# A minibinder against [ribosomal protein bS18]-alanine N-acetyltransferase

The target was [ribosomal protein bS18]-alanine N-acetyltransferase from Pseudomonadota.

Target sequence: MSAIPEFPIHEIAHRMRPMIEADLPRIHRIELASYDYPWTPGNFSDSLRAGYSMWVHEADGDVIGYYAMMAAAGEAHILNLTIAPSWRGHGLGRDLLEHCLARACDHRAESVFLEVRTSNVVAIALYHSNGFVDLAFRRAYYPSRDGREDALIMTRELTC

Starting binder: QDDDEENEFNDDFFLEMRMVVFGYAFIRKVKKNKGNLSEEIIEEFLERIRRQDNFSEEEIEEAREVFEAAKEFIRENKGLSAKDAVIDFILLLR

The two are predicted to dock like this:
């Protein structure tokens, strides 16, 4: 049973900073706790080397959230956006997404898109409440224990 | 139908994602020009990709093929809204 961070969560020092290679072991543990099909440390390392927008959220010096975003040609693609399970339910996913969108504006992106499992209703609700709209479905995009699962493609226009 | 490789997020996955971003940017440009397609728009995007994103010539040629396919698709479906064109283009990448 994972412990929920103690009240008051807002009294703990929080910051966003660029991801570094030294973060990858912690990130991998969060990935394993979060997903049936996690990114590998190599995937994160390759993304760092490719120059993608890679950021971590620290709480009291511990990495508890992160994202990977590719921004090119006036568009941004959120590839991974994750809050550690024990830290969910406190608005931190919104904070992480807002930081990500601000970085997309730094890259001159005019819109952002992402893919999400159709079963991930919590993430979909987060994106809807932050101005994302449904764009399309990609059939059988994600692996699943019962076969494959569709992806919902969502997009948001940016006014930077 | 199955997982593509030993690793869900292999090199092909990341290349595909880059092509999706460029495809989306292309369709948005077409939408901003009220659905007007010209060869200049394609060359403009390819040159931007070459300069800004440091893609290889092989990747540039792959992007060209995708843009030409999208252009032909839109031409063959002239009644298609810009939104529907974006949706269909994204599906074409897979």
């Amino acid at each position: 049973m994972s412990a929920i961070p103690e009240f008051p969560i807002h009294e703990i020092a929080h910051r966003m900073r660029p991801m570094i290679e030294a973060d990858l072991p912690r990130i991998h543990r969060i990935e394993l706790a979060s997903y049936d099909y996690p990114w590998t440390p190599g995937n994160f390392s390759d993304s760092l080397r490719a120059g993608y927008s890679m950021w971590v959220h620290e709480a009291d010096g511990d990495v508890i959230g992160y994202y990977a975003m590719m921004a090119a040609a006036g568009e941004a693609h959120i590839l991974n956006l994750t809050i550690a399970p024990s830290w969910r339910g406190h608005g931190l996913g919104r904070d992480l997404l807002e930081h990500c969108l601000a970085r997309a504006c730094d890259h001159r992106a005019e819109s952002v898109f992402l893919e999400v499992r159709t079963s991930n209703v919590v993430a979909i609700a987060l994106y809807h409440s932050n101005g994302f709209v449904d764009l399309a479905f990609r059939r059988a995009y994600y692996p699943s224990r019962d076969g494959r699962e569709d992806a919902l493609i969502m997009t948001r226009e940016l006014t930077c | 139908q199955d997982d593509d490789e030993e690793n869900e997020f292999n090199d092909d996955f990341f290349l595909e994602m880059r092509m999706v971003v460029f495809g989306y940017a292309f369709i948005r440009k077409v939408k901003k020009n009220k659905g007007n397609l010209s060869e200049e728009i394609i060359e403009e995007f390819l040159e931007r990709i070459r300069r800004q994103d440091n893609f290889s010539e092989e990747e540039i040629e792959e992007a060209r093929e995708v843009f030409e396919a999208a252009k032909e698709f839109i031409r063959e479906n002239k009644g298609l809204s810009a939104k529907d064109a974006v949706i269909d283009f994204i599906l074409l990448l897979r």

All structures were computer models, and all binding effects were predicted from them rather than measured.

## The binder's loops and first helix

Round 1 made two loop swaps in the binder, Gln1Leu and Asp53Glu. Gln1 had no steady partner, and Asp53 grazed the target's Ala72 and Ala73. Predicted affinity was neither gained nor lost, so the starting design remained the parent sequence. Leu1 stayed free, Glu53 only brushed target Tyr52 and Ala72, and binder Tyr24 lost its hydrogen bond to target Thr155.

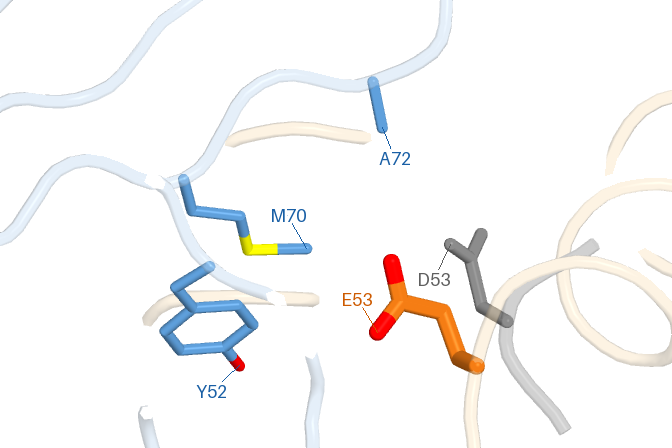
Asp53Glu near target Tyr52, Met70 and Ala72, with the old binder laid onto the new pose (old side chain gray, new orange, target residues blue). Dashes in these pictures mark polar contacts in a single prediction; some don't hold up in repeat predictions, and the text doesn't count them.

Round 2 paired Asn7Asp with Asn54Gly, also in loops. Asn7 lightly touched the target's Thr40 and Asn43, while Asn54 had no lasting contact. With both installed, the binder was predicted to be inferior. It could not be placed reliably on the target; an added charge or a floppier loop may have contributed.

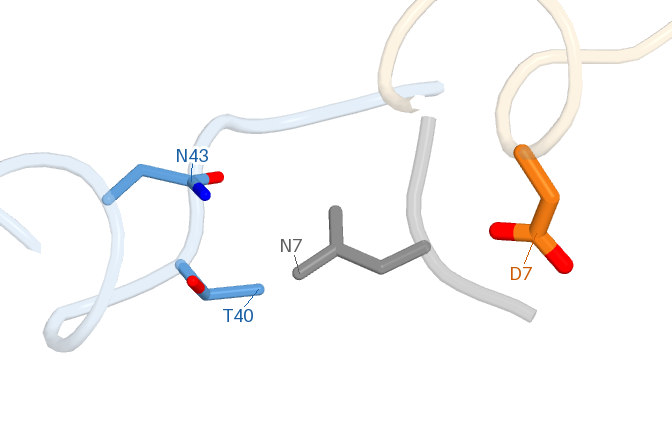
Asn7Asp beside target Thr40 and Asn43, with the variant overlaid on the parent's pose.

Round 3 combined Gln1Ser with Tyr24Met. Gln1 was free, whereas Tyr24, in helix 1, lay against the target's Glu75, Phe113 and Leu135 and hydrogen-bonded to Thr155. The computed effect on binding was favorable, and this variant became the parent sequence. Ser1 found no partner, and Met24 kept only Glu75 and Phe113. Binder Val21 also left target Glu75, and binder Phe22 left target Ala73. Flexible methionine may have fitted more easily than a rigid ring, but the contacts did not explain the gain, and neither swap was tested alone.

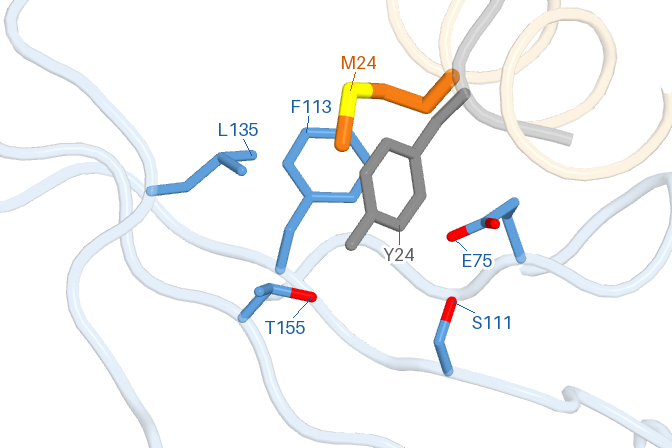
Tyr24Met among target Glu75, Ser111, Phe113, Leu135 and Thr155.

Round 4 introduced Phe9Met and Gln52Arg. Phe9, in a loop, rested on the target's Tyr37, Pro38 and Trp39, with a backbone hydrogen bond to Asn43; Gln52, in helix 2, had no steady partner. Compared with the parent sequence, the pair gave looser predicted binding and was dropped. No dependable pose emerged, perhaps because this aromatic patch suited a ring better than methionine.

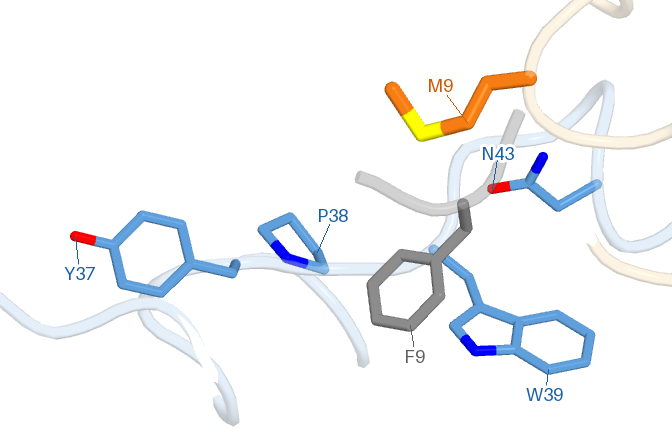
Phe9Met near target Tyr37, Pro38, Trp39 and Asn43, with the variant overlaid on the parent's pose.

## Around the target's His77, Arg138 and Ala73

Round 5 tried Met17Thr and Asp53Leu. Met17 reached from helix 1 to the target's His77 and Leu79, while Asp53 had no consistent contact in this parent. As a result of the swaps, predicted affinity was lost. The binder's placement became uncertain, and threonine may have been too short to fill the methionine's space.

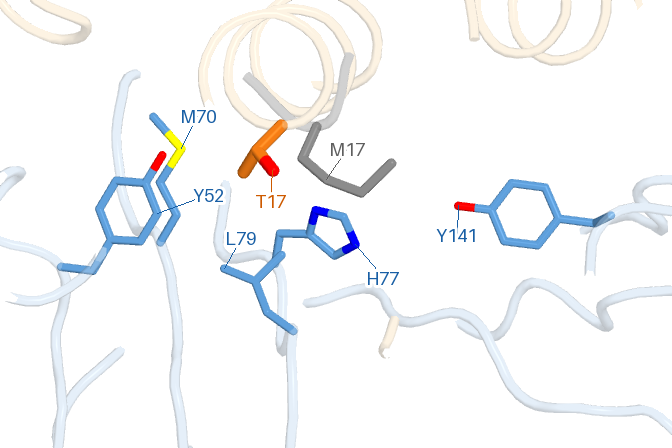
Met17Thr with target Tyr52, Met70, His77, Leu79 and Tyr141.

Round 6 joined Glu16Asp to Arg48Asn. Glu16, in helix 1, formed a salt bridge with the target's Arg138. Arg48, in helix 2, leaned on target Ala73 and hydrogen-bonded to its backbone. With these installed, the binder was expected to prove inferior. No convincing complex was found, possibly because the shorter side chains fell short of their partners.

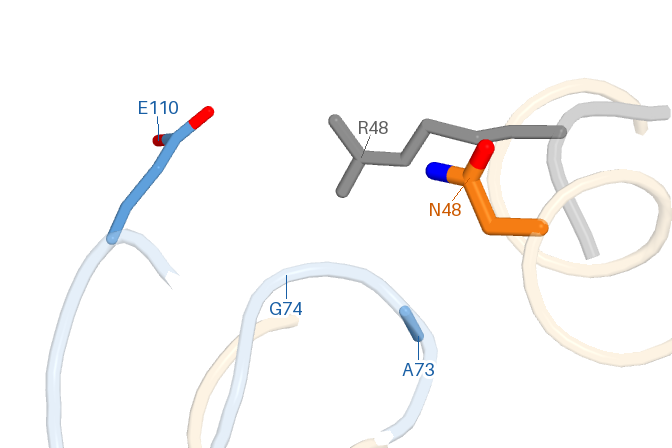
Arg48Asn near target Ala73, Gly74 and Glu110, with the variant overlaid on the parent's pose.

Round 7 made Glu16Ser and Ile49Lys. Glu16 held the bridge to target Arg138, and Ile49, in helix 2, covered target Ala73. The predicted effect was strongly unfavorable, and the pose was unresolved. Serine could not form a salt bridge, and lysine brought charge to a nonpolar contact; either might have been costly.

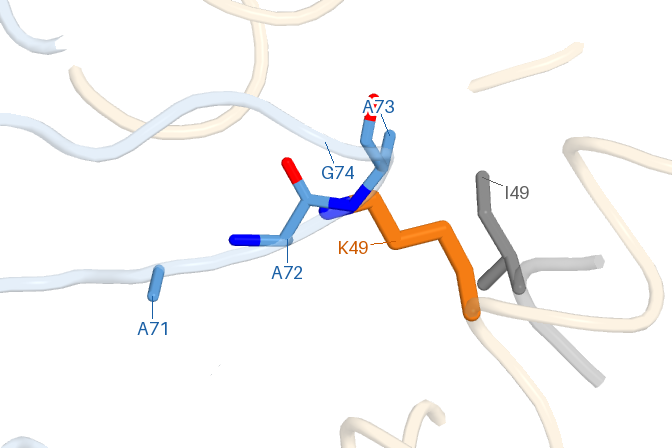
Ile49Lys near target Ala71, Ala72, Ala73 and Gly74, with the variant overlaid on the parent's pose.

Round 8 combined Ala25Asn and Lys83Ile. Ala25, in helix 1, sat against the target's Ala73 and Glu75, while Lys83, in helix 4, lay along its Leu135 and Ala136. Relative to the parent sequence, modelled binding was much looser. No trustworthy arrangement appeared. Asparagine may have crowded a space sized for a methyl group, though isoleucine could have shared the blame.

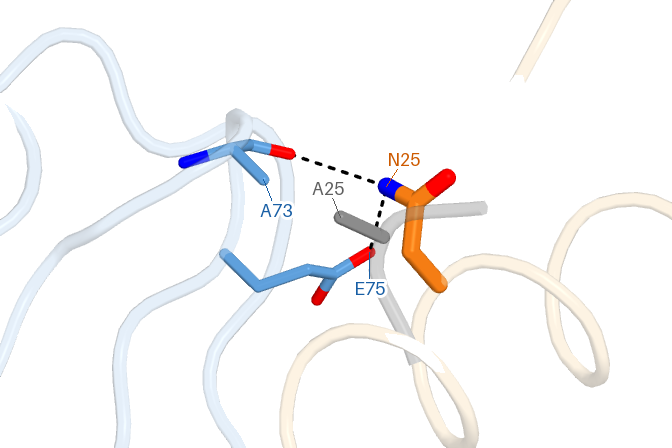
Ala25Asn beside target Ala73 and Glu75.

## The acidic patch and the binder's periphery

Round 9 paired Glu16Asp with Arg28Glu, both in helix 1. Glu16 bridged to the target's Arg138, and Arg28 to its Glu75 and Glu110. A great deal of predicted affinity was lost, and the binder had no well-defined position. Round 6 had also carried Glu16Asp with a smaller loss, which suggested an extra penalty for setting an acid against two target glutamates.

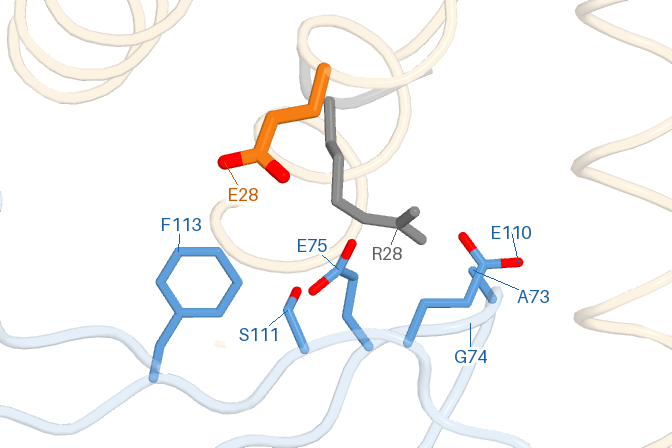
Arg28Glu facing target Glu75 and Glu110, with Ala73, Gly74, Ser111 and Phe113 nearby.

Round 10 made Arg28Ile and Arg48Met, replacing the partner of target Glu75 and Glu110 and the hydrogen-bond donor to target Ala73. With both installed, the binder was predicted to be about equivalent, and the parent sequence stood. The pose shifted: Ile28 met target Glu75 and Phe113, and Met48 still covered Ala73. Binder Lys32 gained a salt bridge to target Glu75, and binder Phe13 reached target Tyr141 and Tyr142, while binder Glu8 and Phe9 lost contacts. New packing and the lysine apparently compensated, so neither arginine seemed indispensable.

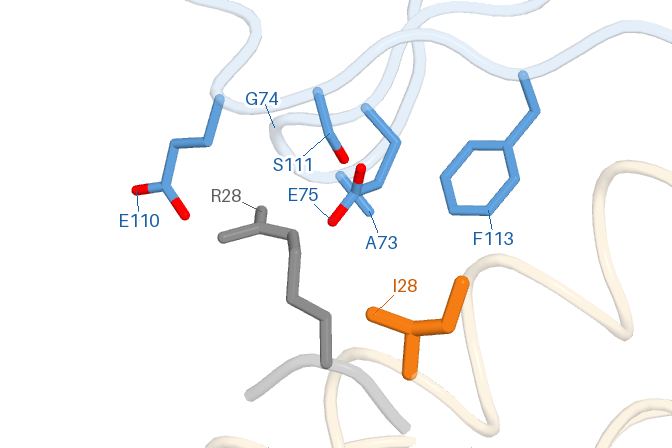
Arg28Ile among target Ala73, Gly74, Glu75, Glu110, Ser111 and Phe113.

Round 11 introduced Arg18Leu and Lys32Ala in helix 1. Arg18 lay against the target's Met70, and Lys32 formed a salt bridge with its Glu110. The computed effect was markedly unfavorable, with no credible pose. Removing two positive charges, one paired with a target acid, was a plausible cause.

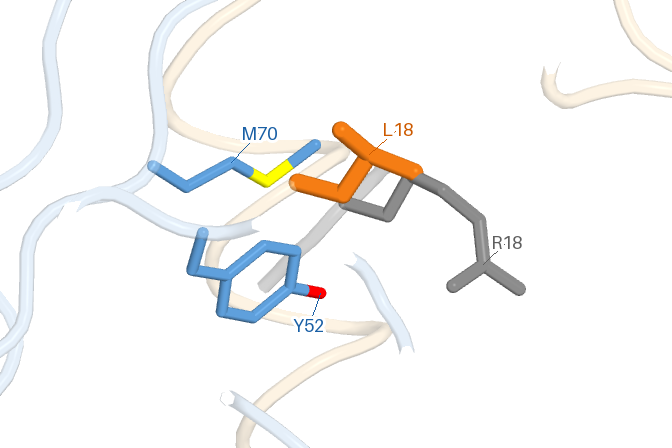
Arg18Leu near target Tyr52 and Met70, with the variant overlaid on the parent's pose.

Round 12 tried Gln52His in helix 2 and Ala69Lys in helix 3, where neither original residue steadily touched the target. Predicted binding was roughly equivalent to that of the parent sequence, which was retained. Both new residues stayed clear of the target, probably explaining the tolerance. Elsewhere, binder Ile87 gained target Leu135, and binder Ala25 lost target Glu75.

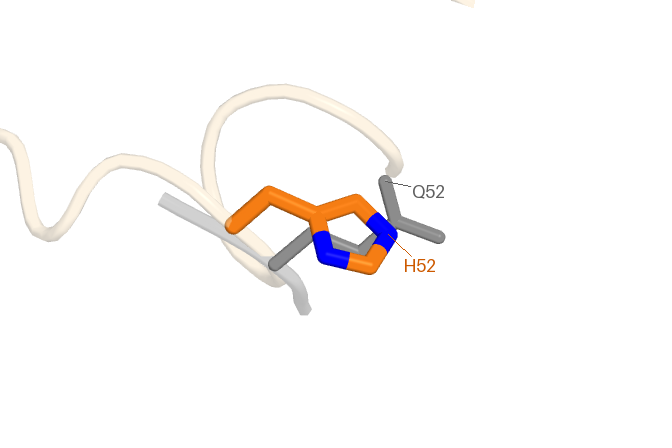
Gln52His, with the old binder laid onto the new pose and no target residue close enough to draw.

## Along helix 1, from the target's Asp46 to Phe113

Round 13 combined Asp11Phe and Phe13Asn. Asp11 sat near the like-charged target Asp46, and Phe13 skimmed target Tyr141. Predicted affinity fell as a result, and the docking became doubtful. Any relief of repulsion was perhaps outweighed by the new ring's bulk or by asparagine's poor fit in a helix.

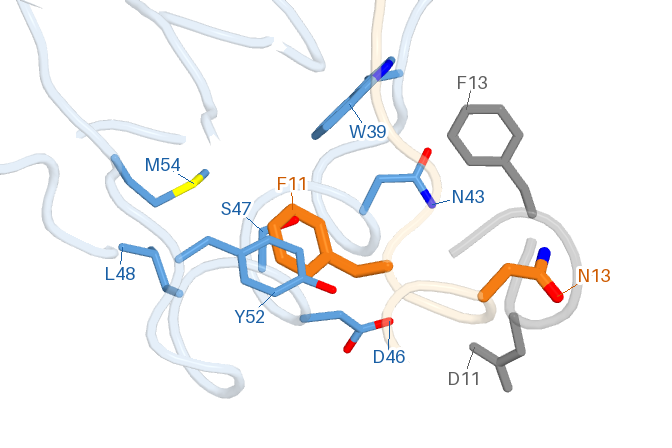
Asp11Phe and Phe13Asn with target Trp39, Asn43, Asp46, Ser47, Leu48, Tyr52 and Met54, the variant overlaid on the parent's pose.

Round 14 made Arg18Phe and the loop swap Phe55Leu. Both original residues pressed against the target's Met70. With the pair installed, the binder was predicted to be far inferior, and no firm pose was obtained. As in round 11, a nonpolar residue at position 18 accompanied a large loss, hinting that arginine's charge or flexible reach mattered, though a second swap clouded both comparisons.

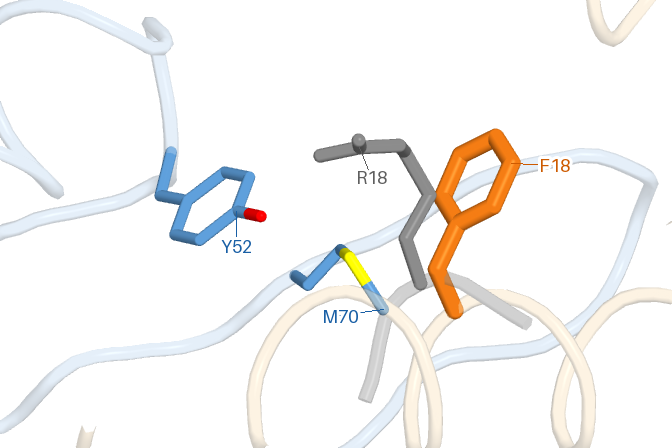
Arg18Phe beside target Tyr52 and Met70.

Round 15 paired Val20Thr with Phe26Leu. Val20 rested on the target's Phe113, and Phe26 had no steady target contact. The predicted effect was strongly favorable, and the variant became the parent sequence. Thr20, similar in shape to valine, still met Phe113, while Leu26 remained off the interface. The pose shifted: binder Phe9 gained target Asp46, Phe14 gained target Tyr52 and Val21 regained target Glu75. Binder Glu8 left target Pro143, and Phe9 gave up target Pro38 and its hydrogen bond to Asn43. The added hydroxyl or altered packing within the binder may have reseated the helix, but the swaps could not be credited separately.

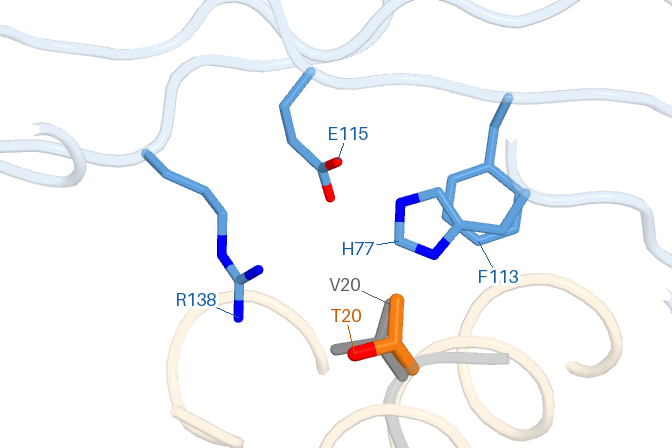
Val20Thr with target His77, Phe113, Glu115 and Arg138.

## The interface as a whole

The best design came from round 15 and carried Gln1Ser, Val20Thr, Tyr24Met and Phe26Leu. It was predicted to bind far better than the starting binder, with a confidently modelled interface.

Final binder: SDDDEENEFNDDFFLEMRMTVFGMALIRKVKKNKGNLSEEIIEEFLERIRRQDNFSEEEIEEAREVFEAAKEFIRENKGLSAKDAVIDFILLLR

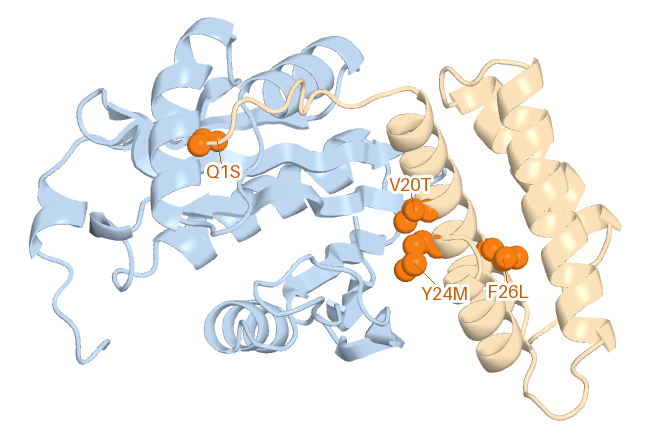
The final complex, with the target pale blue, the binder pale orange and side chains that differ from the start as orange spheres.

The predictions favored a central helix with modest, uncharged side chains against the target's strands: binder Met17 on target His77, and Thr20, Val21 and Met24 on target Phe113. Aromatic binder residues flanked them, Phe9 on target Trp39 and Phe14 on target Tyr52. Nonpolar Phe22, Phe45, Ile49 and Phe55 of the binder covered target Ala72 and Ala73, while its Ile87 and Leu91 covered target Leu135 and Ala136.

The target's acidic Glu75, Glu110 and Glu157 suited positive partners, supplied by binder Arg28, Lys31, Lys32 and Arg48, although nonpolar residues at 28 and 48 were tolerated together.

Since swaps came in pairs, the cautions were tentative. The models argued against an acid at binder position 28, a charge at 49, a larger residue at 25, a shorter one at 17 and a nonpolar one at 18. They also favored keeping the ring at 9 and the length of Glu16, although its salt bridge was absent from the final interface.